Engineer: The target is a phage gp6-like head-tail connector protein: MAIKDLLTKVSDDDLSMVKLSLRLDTDADDLLLMTLIKAARRDVIGQVGEEIDDFFDDNEIFETAVIIEVSHLYSHREAVSTQQTFEVPMAFYSLINSMKDDYRYQMFLKESDQP

The starting binder is a nanobody: EVQLVESGGGLVQPGGSLRLSCAASGRTSSIQAMAWFRQAPGQEREFVAGINRVFEKILYADSVRGRFTNSRDNSKNTLYLQMNSLRAEDTAVYYCAAVVRLFFAQSLGPENMDYWGQGTLVTVSS

Structure prediction before any mutation:
């Protein structure tokens, strides 16, 4: 469950869960969705921290944050422009901040256990 | 943090060509989009061309479409702008910019750019 694997691999189960969350019943966008999932994971992990390799394992807050970003990118996949802008959902910031708080605590525990 | 350094500007005659480079360094894996802007004296900074990393879509301003080509070298984290058929009105300082916030990767306006280079001067003159 290394962070390296999260950034480079999308399992069939991961893809299926995202498709269920987006209510998609076709395979037409599977390659795009795999790209979006990796991009969202990289973004969330980069904001939270990369030094605890299993921090994101079975982490429902992480999975929710990823789905929020994938949903945004997918819904606006045709809208690249110089005039359109977006607001970040407050729920996304709340999820990121919650993970940052937990991450800082886990880093504190890790450093306290050092010889 | 991301740092952007433009190069390749210079003096060229009308009808000539130049190739601008923008070398990115630092946390380059966080870059979601990159774009070229230009600013002539007394004018506001205007969009020239941009590329969205996630969707690999390229957008051009109407004034440069067909004459300028935007491309990337992923191995060197470098954005290029090939400028052909240059005209006097292309004279400007050209700036490279980058977006690192994923929610704004599709928003290539200047107000959404997170990092800017210092610019490189292009002069098109007889």

Where do they meet?

Analyst: The site spans target helices around Ala39, Asp43 and Leu73, and a loop running from Arg77 through Val88. All structures and binding effects here are computed from modelled interfaces, not measured. Numbering is sequential along each chain, with no antibody scheme.

Engineer: If we introduced R53L/F103S/Q106L/S107G, should we expect the binder to improve?

Analyst: No, expect a steep decline. Originally, binder Phe103 lies against target His72, Val88 and Phe92, while binder Gln106 and Ser107 hydrogen-bond to the target backbone. The variant has no reliable pose, so the cause is unclear.

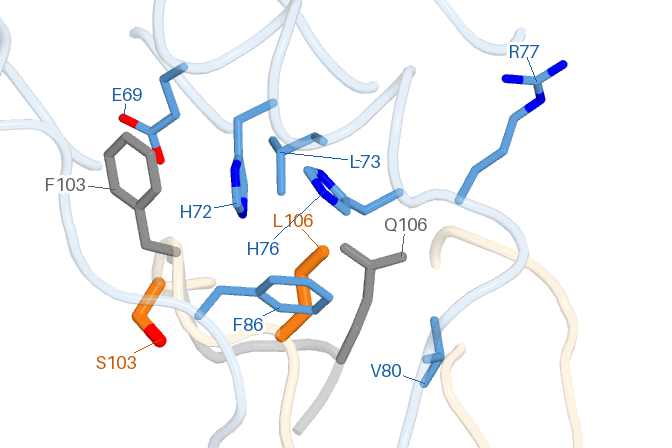
Q106L/F103S near target Glu69, His72 and His76, with old side chains gray, new ones orange and target residues blue. Throughout, dashed lines are the polar contacts of just the one model drawn; some don't hold up in repeat predictions, and the text doesn't count them.

Engineer: True or false: V54I/Q106L/G109I strengthens binding.

Analyst: False; predicted binding gets weaker. In CDR3, Leu106 trades a hydrogen bond to target His76 for packing on target Leu73 and Phe86. Binder Phe103 also loses a backbone hydrogen bond, and Phe104 and Leu108 lose packing, which may outweigh the gain.

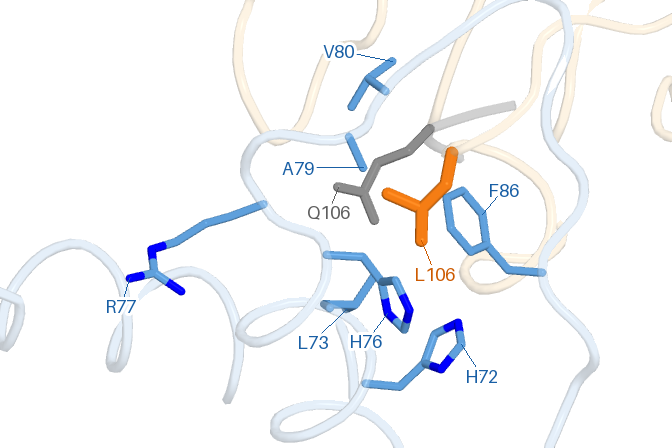
Q106L beside target Leu73, His76 and Phe86.

Engineer: Evaluate the effect of L59I/L102P/F103V on affinity.

Analyst: Predicted affinity decreases sharply, and the binder cannot be placed with confidence. Its Leu102 normally sits among target Ala39, Ala40 and Leu73. Proline may distort CDR3 there, though this step doesn't isolate it.

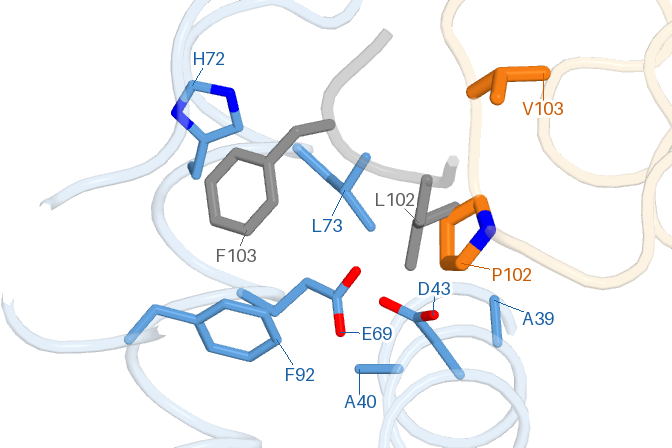
L102P/F103V near target Ala39, Leu73 and Phe92.

Engineer: Tell me whether Q32F/I58T/Q106L gains or loses affinity.

Analyst: Neither; computed affinity is about the same. In CDR1, Phe32 reaches target Ala39 and Asp43, where glutamine had no steady contact. Binder Leu106 repeats its trade and its neighbours again lose packing, so the effects may cancel. Binder position 58 stays out of contact.

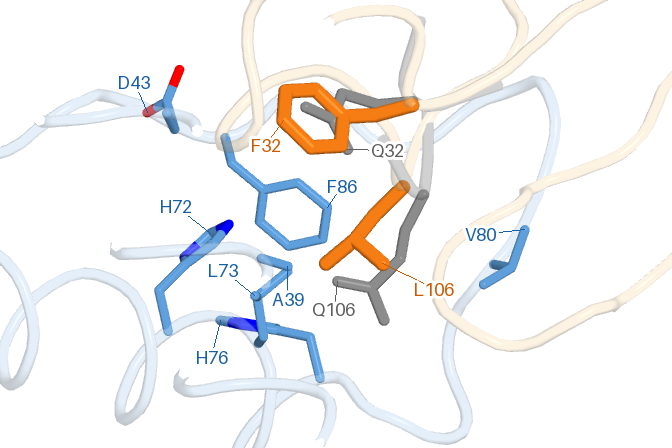
Q106L/Q32F with target Ala39, Asp43, Leu73 and Phe86.

Engineer: What consequence does Q32F/F55L/Q106L have for binding?

Analyst: Predicted binding becomes stronger, and this replaces the start as the running best. Binder Leu55 keeps only target Arg77 of phenylalanine's partners. However, binder Phe32 and Ser29 now engage target Arg42, and binder Leu106 packs against target His72, Leu73, His76 and Phe86. The smaller CDR2 residue may let the other loops settle better, though the previous step also differed by I58T.

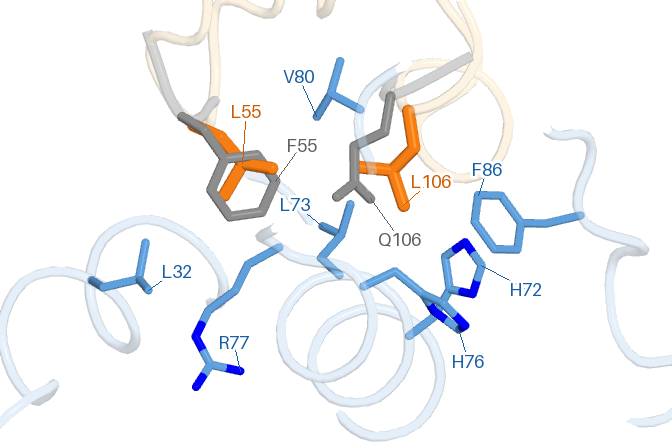
Q106L/F55L with target Leu32, Leu73, Arg77 and Phe86.

Engineer: If we introduced F32Q/F104W/L106Q, should we expect improvement?

Analyst: No, expect a large decline. Binder Gln106 regains its hydrogen bond but gives up target Leu73 and Phe86, while binder positions 29 and 32 disengage. Binder Trp104 meets target Val88 just as phenylalanine did, suggesting that the reversions are costly.

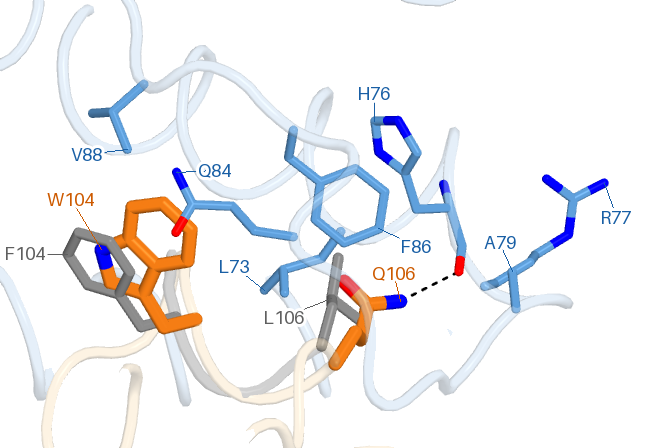
L106Q/F104W near target His76, Phe86 and Val88.

Engineer: True or false: N52E/F103Y/L106V/L108M strengthens binding.

Analyst: False; modelled binding weakens. Binder Tyr103 hydrogen-bonds to target His72 but loses target Ile68, Glu69 and Phe92. The binder's shorter Val106 misses target Leu73, and its Glu52 and Met108 leave target Val80. The new polar contacts apparently don't repay the lost packing.

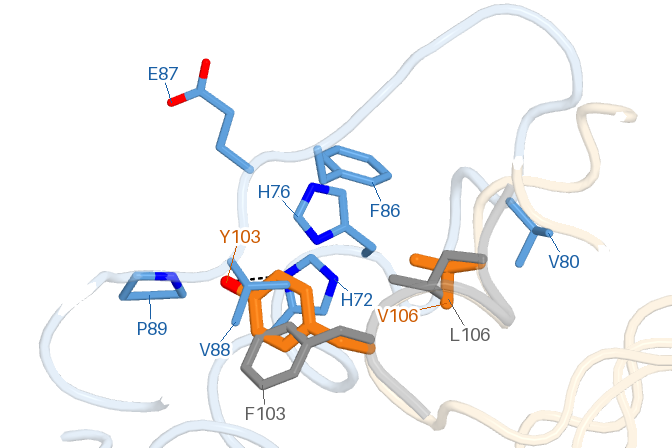
F103Y/L106V beside target His72, His76 and Val88.

Engineer: Evaluate the effect of F32M/K57R/L59F.

Analyst: Expected affinity decreases greatly. Binder Arg57 preserves the salt bridge to target Glu78, and binder position 59 shifts from target Ser81 to Val80. The likelier trouble is CDR1, where Met32 finds no steady partner and Ser29 releases target Arg42.

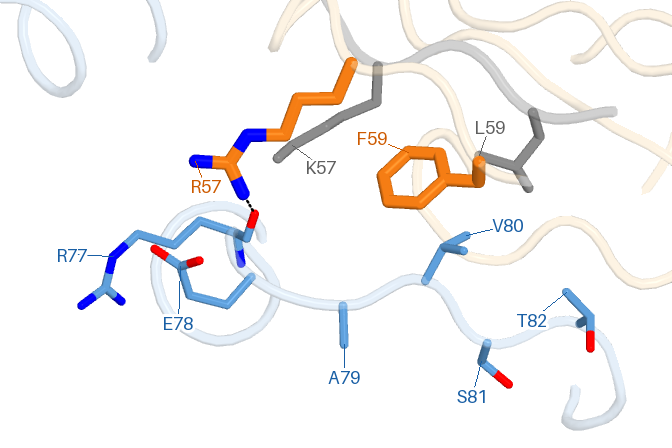
K57R/L59F along target Glu78, Val80 and Ser81.

Engineer: Does L102Q/F104L/S107Y gain or lose affinity?

Analyst: It loses predicted affinity. The binder's polar Gln102 gives up target Ala39 and Ala40, whose methyl groups probably suit leucine better. Binder Tyr107 adds packing along the target loop, but binder Leu104 only grazes target Val88, and binder Leu106 loses much of its packing.

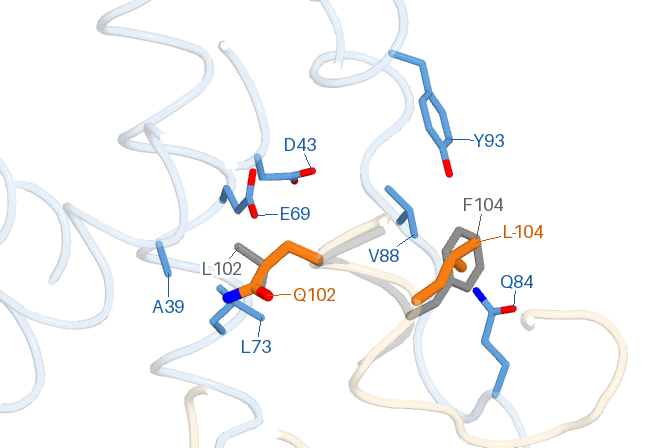
L102Q/F104L near target Ala39, Leu73 and Val88.

Engineer: What consequence does V54I/F103S/F104H/G109I have?

Analyst: Computed binding becomes stronger, making this the running best. Binder Ser103 and His104 surrender the phenylalanines' packing, while the two isoleucines change little locally. Elsewhere, binder Leu59, Arg101 and Ser107 gain packing on target Thr82, Gln47 and Thr85, respectively. Shedding bulk may let CDR3 reseat, but the contacts don't fully explain the gain or single out a substitution.

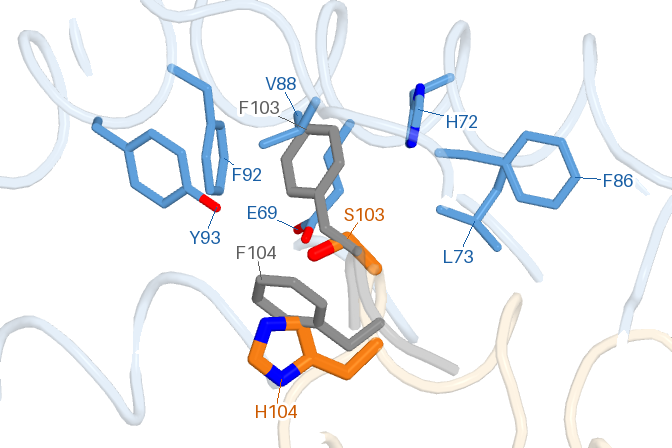
F103S/F104H near target His72, Val88 and Phe92.

Engineer: If we introduced F32Y/R101Y/S103F/L106I, should we expect improvement?

Analyst: No, expect a large decline. Binder Phe103 recovers most of its former partners, yet binder Tyr32 loses target Ala39 and binder Ile106 loses target Leu73. Those hydrophobic helix contacts may matter more than the restored ring.

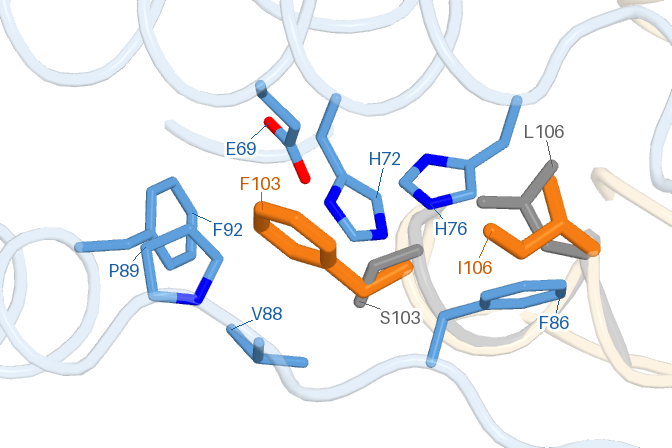
L106I/S103F with target His72, Phe86 and Phe92.

Engineer: True or false: F32H/L106Y/S107E strengthens binding.

Analyst: False; predicted binding gets much weaker, with no dependable pose. Binder Phe32 and Leu106 both offered nonpolar packing, which more polar rings may reproduce poorly.

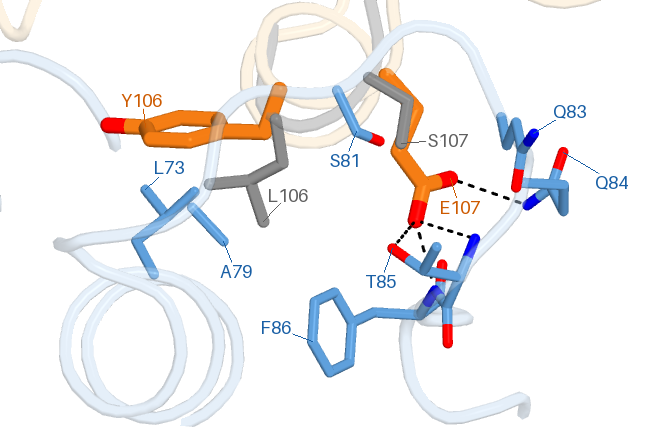
L106Y/S107E near target Leu73, Gln84 and Phe86.

Engineer: Evaluate the effect of L55S/S103A/L106F/I109L.

Analyst: Modelled affinity decreases steeply. Binder Ser55 loses target Arg77, and binder Phe106 keeps target Leu73 but not His76 or Phe86, suggesting that the ring fits poorly. Binder Leu109 gains loop contacts, apparently without compensating.

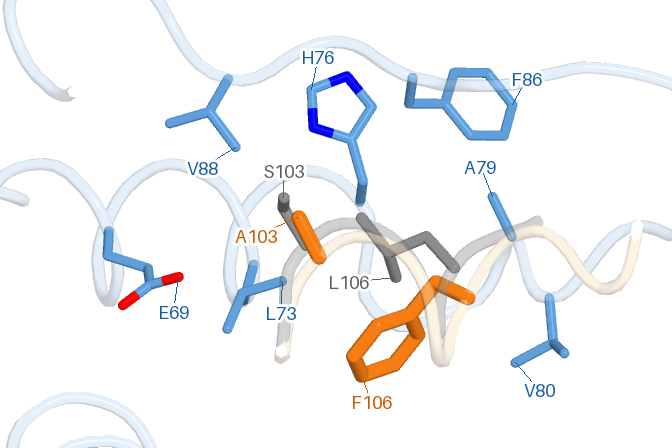
L106F/S103A near target Leu73, His76 and Val88.

Engineer: Does L59I/L106K/S107L/I109R gain or lose affinity?

Analyst: It is predicted to lose heavily. No trustworthy pose emerges, but binder Lys106 would bring a charge between target Leu73 and Phe86, a plausible penalty where leucine used to pack.

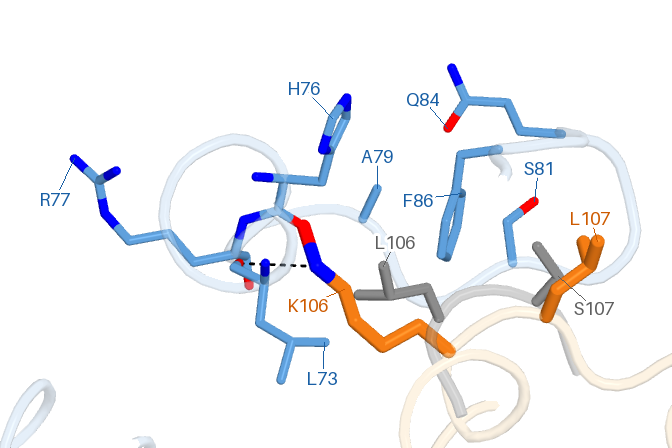
L106K/S107L beside target Leu73, Gln84 and Phe86.

Engineer: What consequence does I58T/V100T/L108I have?

Analyst: Essentially none is predicted, so the running best stays. Binder positions 58 and 100 have little or no target contact. Binder Ile108 keeps the backbone hydrogen bond to target Ser81, which either side chain allows.

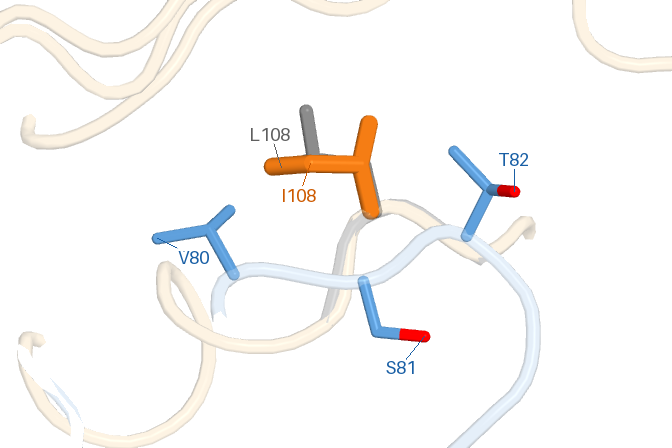
L108I beside target Val80, Ser81 and Thr82.

Engineer: If we introduced S29E/L59H/L102K, should we expect improvement?

Analyst: No, expect a severe decline. The pose is uncertain, so the reason is too. Although target Asp43 and Glu69 flank binder Leu102, its other partners are nonpolar, and burying lysine there may cost more than the acids repay.

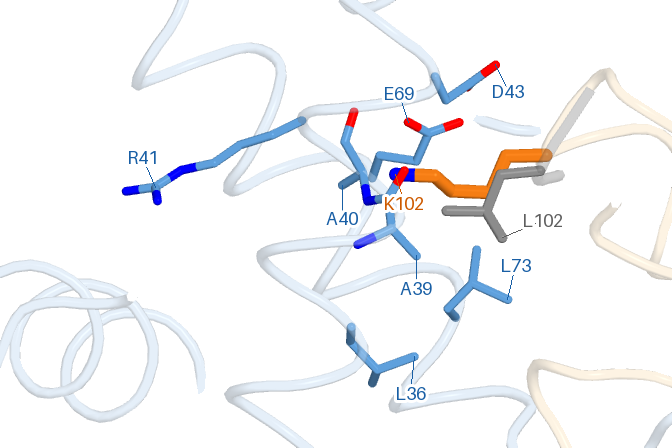
L102K, laid onto the earlier design's pose, among target Ala39, Asp43, Glu69 and Leu73.

Engineer: True or false: N52D/K57T/L102P/S107Y strengthens binding.

Analyst: False; computed binding gets far weaker, and the binder has no settled placement. Its Thr57 cannot form lysine's salt bridge to target Glu78, and proline again replaces its well-packed Leu102. Either could contribute.

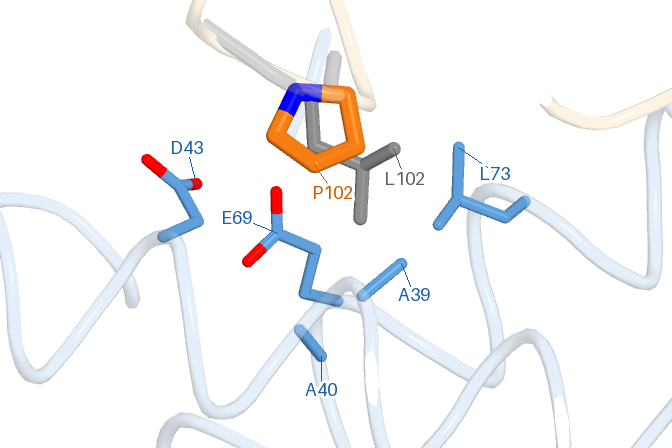
L102P among target Ala39, Ala40 and Leu73.

Engineer: Evaluate the effect of R27K/S29G/L55N/S103R.

Analyst: Predicted affinity decreases sharply, again without a reliable pose. Glycine removes the binder's Ser29 side chain from beside target Arg42, and binder Arg103 may crowd a surface that serine only brushed.

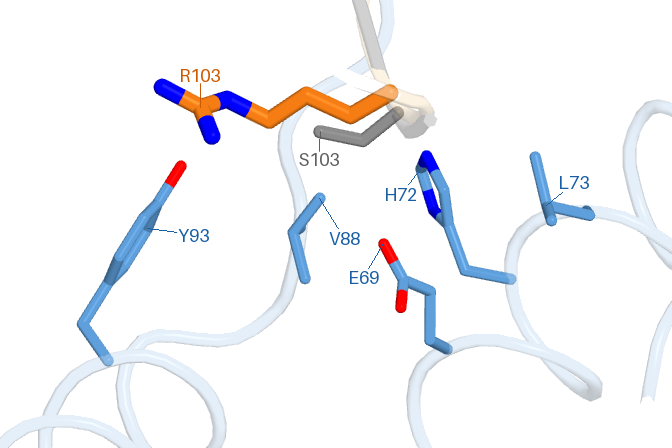
S103R near target Glu69, His72 and Val88.

Engineer: Which design comes out best overall?

Analyst: The one carrying Q32F/F55L/Q106L and then V54I/F103S/F104H/G109I, predicted to bind far better than the start, with a confidently modelled interface: EVQLVESGGGLVQPGGSLRLSCAASGRTSSIFAMAWFRQAPGQEREFVAGINRILEKILYADSVRGRFTNSRDNSKNTLYLQMNSLRAEDTAVYYCAAVVRLSHALSLIPENMDYWGQGTLVTVSS

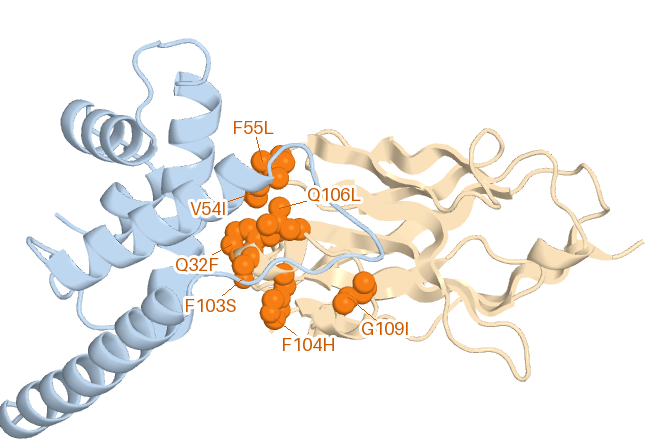
The final complex, with the target pale blue, the binder pale orange and side chains that differ from the start as orange spheres.

Engineer: What does this target want from a binder?

Analyst: The predictions favor hydrophobic side chains of a particular shape against the helices. Binder Phe32 covers target Ala39 and Asp43, binder Leu102 sits among target Ala39, Ala40 and Leu73, and binder Leu106 bridges target Leu73, His76 and Phe86. At position 106, valine and isoleucine miss target Leu73, while phenylalanine misses the other two. Phe32 and Leu106 pay off in the company of binder Leu55, which rests on target Arg77.

Around that core, they favor salt bridges from binder Arg27 and Lys57 to target Glu50 and Glu78, respectively, and a hydrogen bond from binder Ser29 to target Arg42. Along the target loop, binder Leu59 supplies packing, and the backbone of binder residues 106 and 108 pairs with target Ser81.

They disfavor proline, polarity or charge at binder position 102, charge or rings at 106, and replacing Phe32. Large hydrophobic rings at 103 and 104 are dispensable in the final setting, so more contact is not automatically better. Because every step combines substitutions, these preferences for single positions remain inferences.